# Editing a nanobody against a CopC domain-containing protein

The target is a CopC domain-containing protein: MRLITFALLVLAATSTGALAHSKAEQTTPANEATVASVDVIEMRFDDPMRVTAISMTGPDGDVAIARETGMDAVTEFRALPPAGLPDGAYTVDWRGLSSDGHPMQGTFGFTIAD

The starting nanobody, numbered sequentially rather than by an antibody scheme: QVQLVESGGGLVQAGGSLRLSCAASGSTFGIEIMGWYRQAPGKQRELVAAITSEGMTMYADSVKGRFTISRGNAKNTVYLQMNSLSVEDTAVYYCAAIKEELDEDTGLSIWVQYWGQGTQVTVSS

All structures and binding outcomes here are computed, not measured.

## 1. Gln113→Val

The first candidate tries Gln113→Val in CDR3; binding to the target holds steady, per model. Either side chain rests against target Pro103, so the amide appears dispensable. The starting design remains the template, the running best on which each candidate is built.

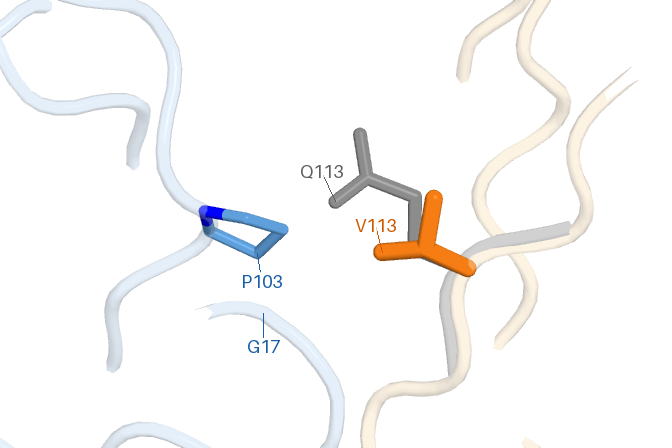
Gln113→Val near target Gly17 and Pro103, with the old binder overlaid on the new pose, the old side chain gray, the new one orange and target residues blue. Throughout, dashed lines are the polar contacts of just the one model drawn; a bond that most other predictions lack is treated as absent in the text.

## 2. Glu32→Arg + Thr52→Leu + Met56→Asp + Trp111→Leu

Glu32→Arg + Thr52→Leu + Met56→Asp + Trp111→Leu likely disfavors complex formation. Binder Leu52 adds packing against target Thr52 and Met71, Asp56 still meets that methionine, and binder residues 109 and 111 gain backbone hydrogen bonds to target Gln105. However, Arg32 gives up the salt bridge to target Arg95. That loss or the missing aromatic ring may outweigh the gains.

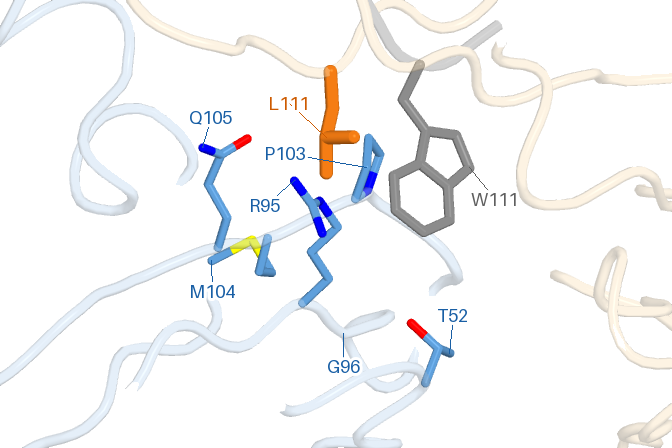
Trp111→Leu beside target Arg95, Pro103 and Gln105.

## 3. Met58→Asn

It would seem that Met58→Asn leaves predicted affinity lower. This CDR2 methionine lies against target Arg50, Thr52 and Met71. Asparagine lets go of the threonine but hydrogen-bonds to target Arg50, Asp72 and the Met71 backbone. As the pose shifts, binder Tyr59 loses its backbone bond to Arg50, so in this template the new bonds may not repay what they displace.

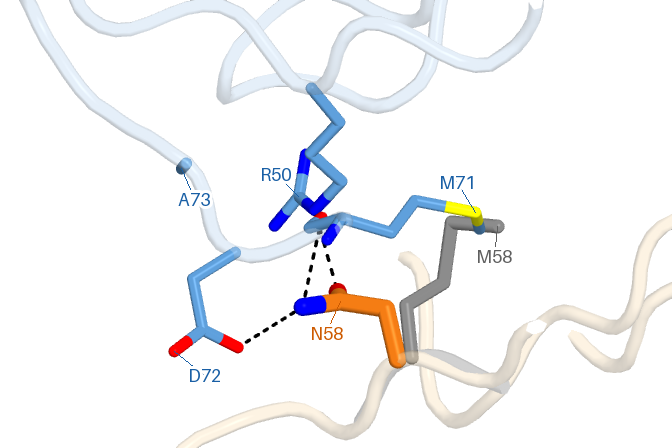
Met58→Asn with target Arg50, Met71 and Asp72, the old binder overlaid on the new pose.

## 4. Tyr59→His

With Tyr59→His in CDR2, modelled binding drops. The backbone hydrogen bond to target Arg50 disappears, and binder Leu47, Met58 and Glu100 each lose some packing, although new contacts form with target Gly101 and Met71. Histidine offers the same backbone atoms, so the side chain presumably acts indirectly, through the altered pose.

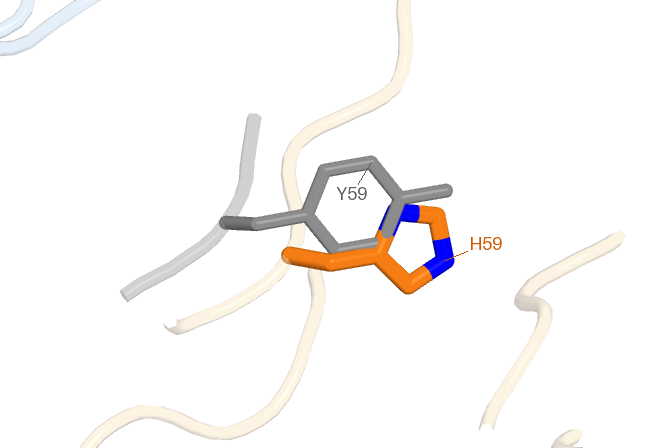
Tyr59→His, with no target residue near enough to draw.

## 5. Trp111→Gln

Trp111→Gln is predicted to strongly disfavor complex formation. The CDR3 tryptophan lies across target Arg95 and Pro103, whereas with glutamine the nanobody cannot be placed reliably. A flexible amide is probably a poor substitute for a broad, largely nonpolar surface against proline and the arginine stalk.

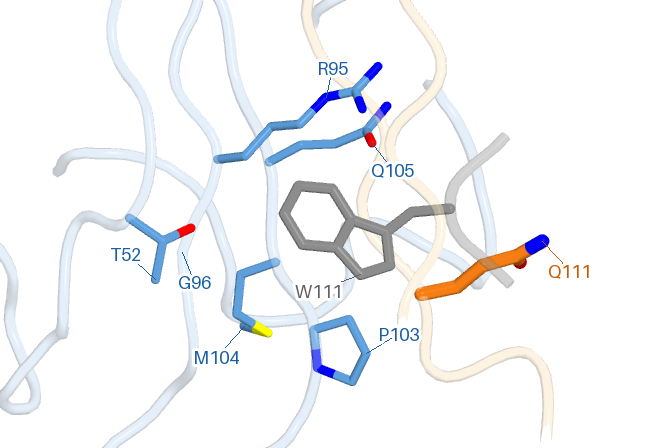
Trp111→Gln, overlaid on the earlier pose, near target Arg95, Pro103 and Gln105.

## 6. Glu100→Asp + Leu108→Glu + Ser109→Ile + Trp111→Phe

It would seem that Glu100→Asp + Leu108→Glu + Ser109→Ile + Trp111→Phe leaves computed affinity higher. Phe111 keeps the packing against target Arg95 and Pro103 and extends it to Gln105, to which binder Ile109 and Phe111 both make backbone hydrogen bonds. Asp100 retains the salt bridge to Arg95, binder Glu32 loses its own, and Glu108 has no lasting partner.

CDR3 may now sit better along the target strand, though no single edit can take the credit. This candidate becomes the template.

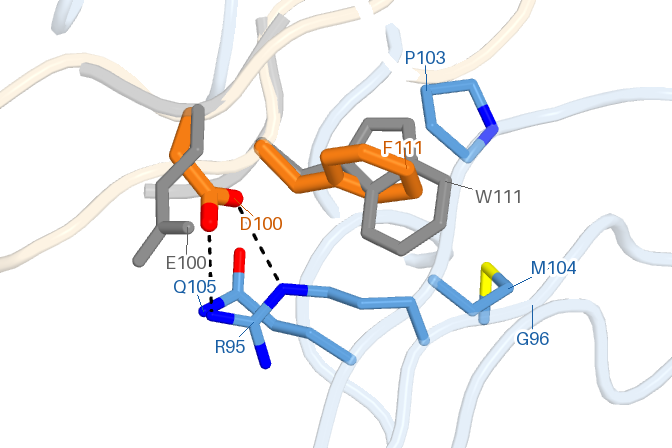
Trp111→Phe + Glu100→Asp by target Arg95, Pro103 and Gln105, the old binder overlaid on the new pose.

## 7. Ile33→Val

Next comes Ile33→Val in CDR1; binding rises, per model. One carbon shorter, valine still touches target Thr52 but no longer Leu97. Binder Thr52 now settles against target Thr52 and Met71, and binder Met56 reaches target Arg67, while binder Met58 leaves the target threonine. The smaller side chain plausibly lets CDR2 seat better. Val33 joins the template.

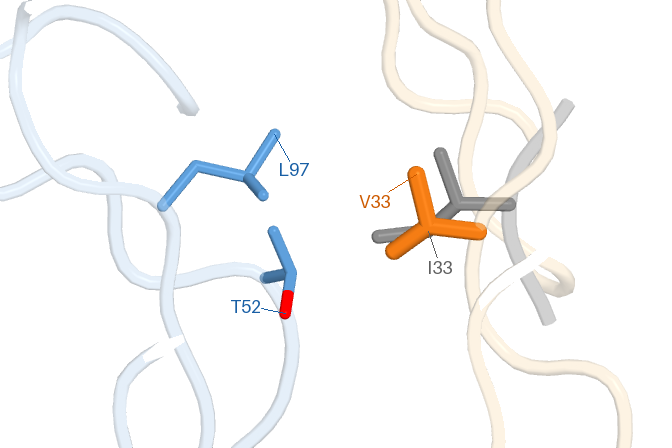
Ile33→Val beside target Thr52 and Leu97.

## 8. Met58→Ala + Phe111→Trp

Met58→Ala + Phe111→Trp likely disfavors complex formation. Alanine keeps target Met71 but cannot reach Arg50, and tryptophan picks up target Gly96 while giving up both packing and the backbone bond at Gln105. Either loss could be responsible, and renewed Arg50 contacts from binder Leu47 and Tyr59 do not compensate.

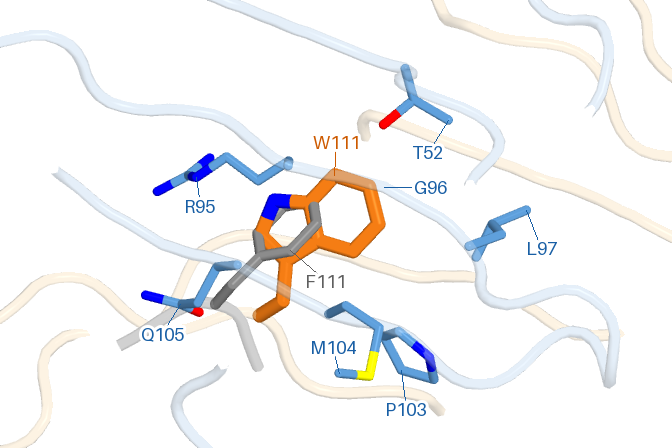
Phe111→Trp among target Arg95, Gly96, Pro103 and Gln105.

## 9. Ala50→Leu + Ile109→Glu

Ala50→Leu + Ile109→Glu would seem to leave predicted affinity much lower. Leu50 in CDR2 adds packing against target Met71 and Leu97, while Glu109 trades its backbone bond to target Gln105 for a salt bridge with Arg95. Framework residues Tyr37 and Leu47 both come away from target Gly101. The added bulk may lever the framework off, or the new charge may pull CDR3 out of line.

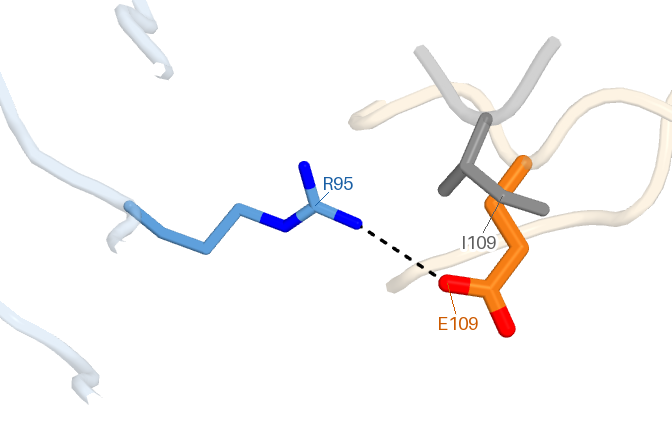
Ile109→Glu next to target Arg95.

## 10. Thr52→His + Asp103→Ser + Ile109→Val + Ile110→Thr

With Thr52→His + Asp103→Ser + Ile109→Val + Ile110→Thr, modelled binding drops sharply. Binder His52 gains a hydrogen bond to the backbone of target Thr52, but Ser103 and Thr110 lose what were already faint contacts. Binder residues 109 and 111 both lose their backbone bonds to target Gln105, and this loosening of CDR3 is a plausible cause.

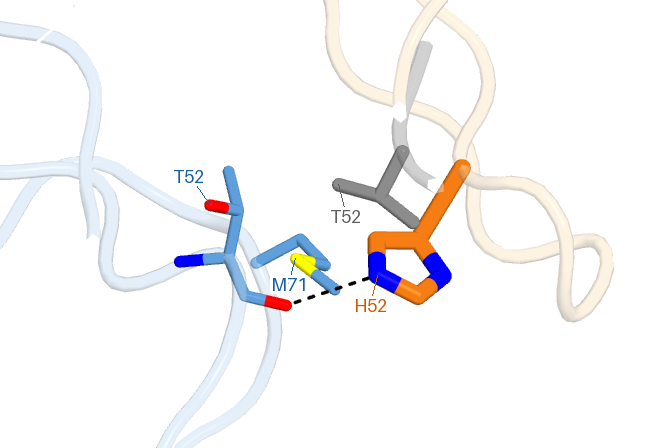
Binder Thr52→His against target Thr52 and Met71.

## 11. Thr57→Asn + Asp100→Asn + Glu101→Arg + Asp103→Ser

Thr57→Asn + Asp100→Asn + Glu101→Arg + Asp103→Ser is expected to disfavor complex formation heavily. Binder positions 57, 101 and 103 have little or no target contact before or after. Suspicion therefore falls on neutral Asn100, which cannot keep the salt bridge to target Arg95, though binder Glu32 regains one. Removing three acids from CDR3 may also matter collectively.

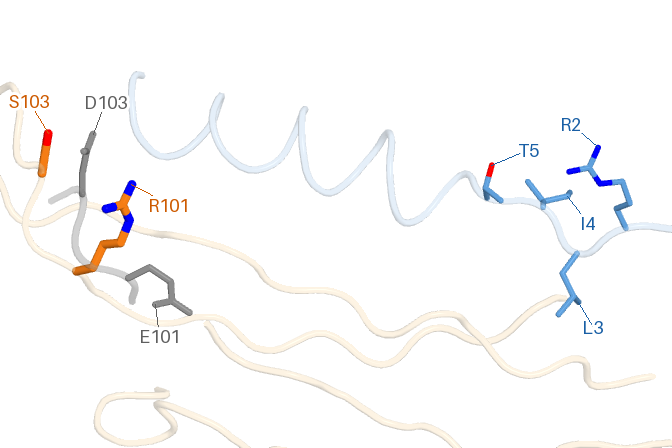
Asp103→Ser + Glu101→Arg near target Arg2, Leu3, Ile4 and Thr5.

## 12. Thr57→Asp + Phe111→Leu

It would seem that Thr57→Asp + Phe111→Leu leaves computed affinity far lower. Leu111 holds target Arg95 and Gln105 but loses Pro103, and binder Ile109 loses its backbone bond to Gln105. Binder residue 57 only grazes target Met71 either way. A ring seems to span this patch better, although a penalty from the new charge cannot be excluded.

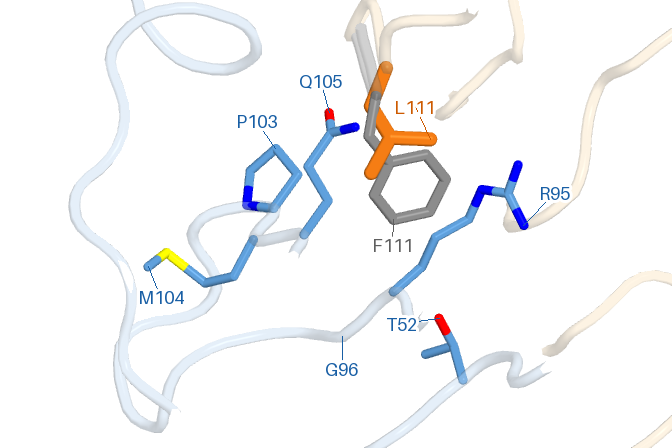
Phe111→Leu with target Arg95, Pro103 and Gln105.

## 13. Glu32→Phe

This candidate tries Glu32→Phe in CDR1; binding falls steeply, per model. The template's glutamate leans on target Ala53, while phenylalanine yields no dependable arrangement of the complex. The ring may be too bulky, or the charge near target Arg95 may be missed, but there are no reliable contacts to judge by.

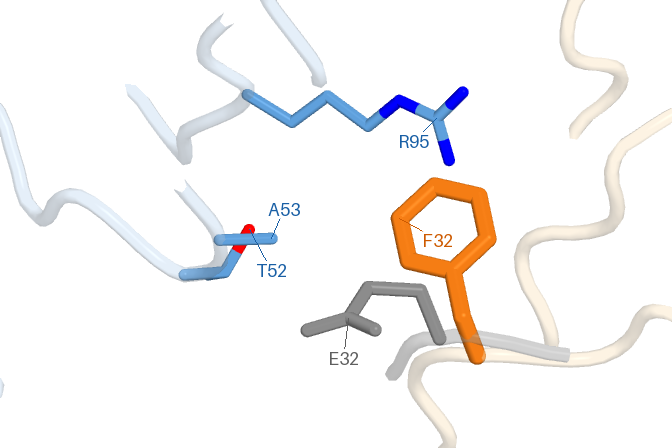
Glu32→Phe near target Thr52, Ala53 and Arg95.

## 14. Met58→Leu + Glu108→Gln + Ile109→Ser + Val112→Tyr

Met58→Leu + Glu108→Gln + Ile109→Ser + Val112→Tyr likely disfavors complex formation by a wide margin. Leu58 keeps target Arg50 and Met71, and Ser109 keeps the backbone bond to target Gln105. Tyr112 leaves target Leu8 and Gln108 loses a glancing touch on target His21, while contacts with Arg95 actually grow. These modest changes do not explain so large a predicted loss.

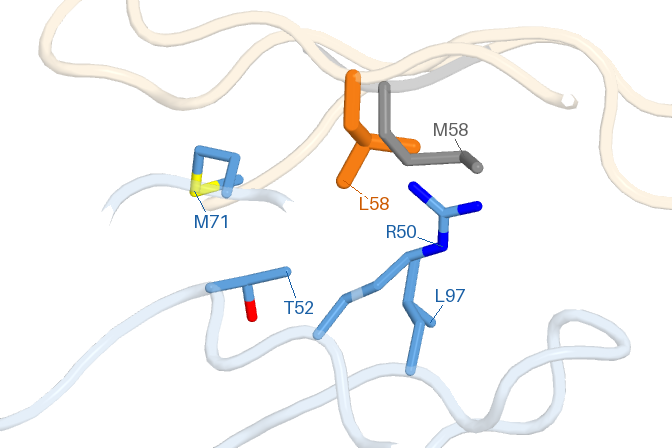
Met58→Leu among target Arg50, Thr52, Met71 and Leu97.

## 15. Val33→Tyr + Tyr114→Ile

Val33→Tyr + Tyr114→Ile appears to leave predicted affinity much lower. In the template, Val33 sits against target Thr52 and Tyr114 merely brushes target Thr5; the candidate has no trustworthy pose. Crowding at binder position 33 would fit the earlier benefit of trimming it, but the two edits are not separated.

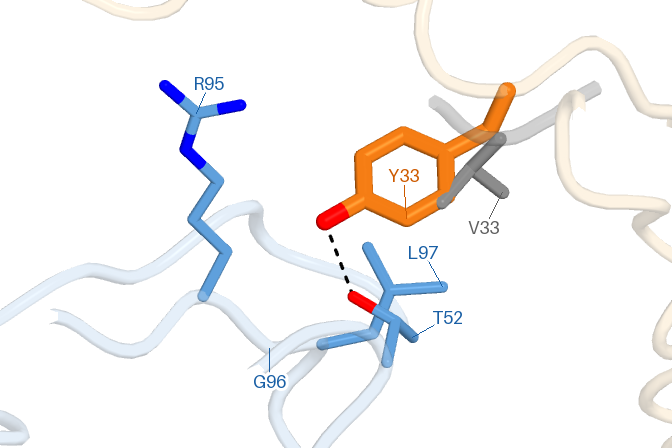
Val33→Tyr beside target Thr52, Arg95, Gly96 and Leu97.

## 16. Glu104→Pro + Asp105→Ala

With Glu104→Pro + Asp105→Ala, modelled binding holds steady. Binder position 104 has no regular partner in either form, and Ala105 drops the contact with target Arg2 at no evident cost. This stretch of CDR3 seems peripheral, and the template stays as it is.

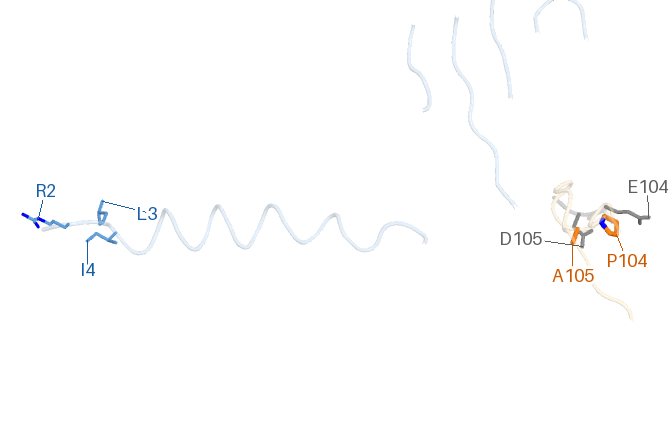
Glu104→Pro + Asp105→Ala near target Arg2, Leu3 and Ile4.

## 17. Met58→Asn + Val112→Arg

Met58→Asn + Val112→Arg likely favors complex formation. Asn58 preserves the packing against target Arg50 and Met71 and adds hydrogen bonds to the arginine and to the methionine's backbone. Binder Leu47 also regains Arg50, while Arg112 leaves target Leu8 without finding a stable partner.

Asn58 fared worse in candidate 3, where it cost contacts that this template has already shed: the Tyr59 backbone bond and the packing of Met58 against target Thr52. That may explain the reversal, though Arg112 could contribute. Both edits enter the template.

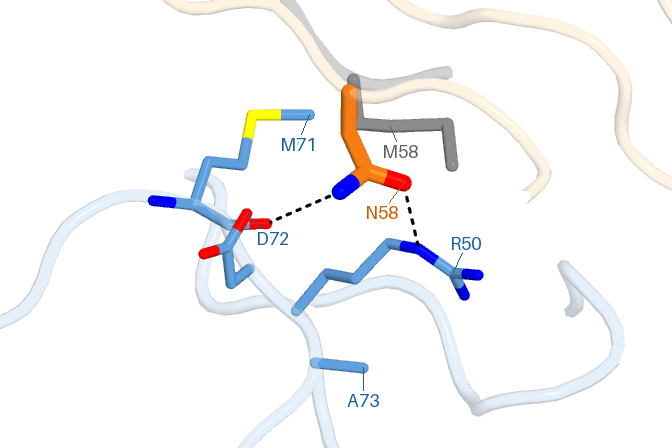
Met58→Asn with target Arg50, Met71, Asp72 and Ala73.

## 18. Gly30→Asn

It would seem that Gly30→Asn leaves predicted affinity where it was. Neither residue engages the target consistently from this CDR1 position, and the edit is not carried forward.

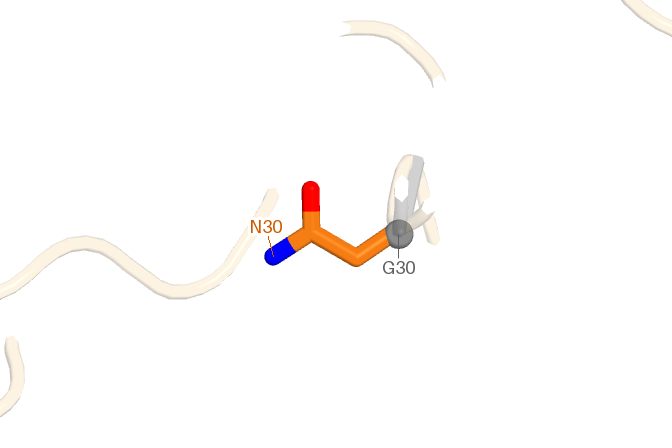
Gly30→Asn, with no target residue close enough to show.

## The best design and what the target wants

Candidate 17 is the best overall: QVQLVESGGGLVQAGGSLRLSCAASGSTFGIEVMGWYRQAPGKQRELVAAITSEGMTNYADSVKGRFTISRGNAKNTVYLQMNSLSVEDTAVYYCAAIKDELDEDTGEIIFRQYWGQGTQVTVSS

It carries Ile33→Val + Met58→Asn + Glu100→Asp + Leu108→Glu + Ser109→Ile + Trp111→Phe + Val112→Arg. Its interface is modelled with confidence, and its predicted binding is far better than the starting design's.

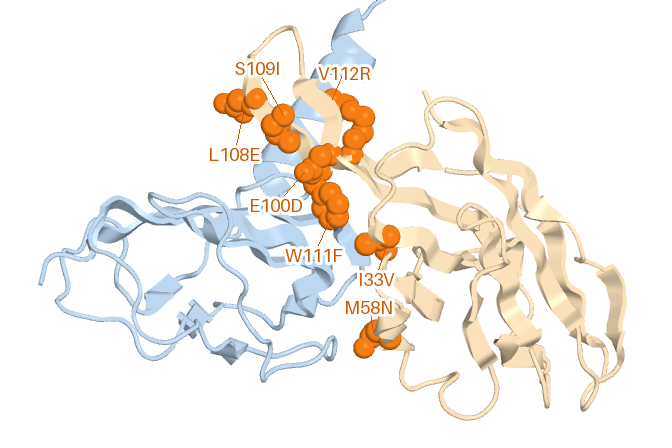
The final complex, target pale blue and binder pale orange, with side chains that differ from the start as orange spheres.

The predictions favor a CDR3 that lies along target Arg95, Pro103 and Gln105. That means an acid at binder position 100 to pair with the arginine, an aromatic ring at 111 (phenylalanine in the best designs), and backbone hydrogen bonds from 109 and 111 to the glutamine. Framework Tyr37 and Leu47 are best kept against target Gly101.

On the patch formed by target Arg50, Thr52 and Met71, they favor a small hydrophobic residue at binder position 33 and packing from binder Thr52 and Met56. Asparagine suits binder position 58 only in the later setting, alongside Arg112. Binder positions 30, 104, 105 and 113 tolerate the changes tried.

The predictions argue against glutamine at binder position 111, phenylalanine at 32 and histidine at 59. Less certainly, since those edits came in groups, they also argue against bulk at 33 or 50 and a neutral residue at 100. Extra contacts alone do not assure better predicted binding, particularly when they come at the expense of the hold on target Gly101 or Gln105.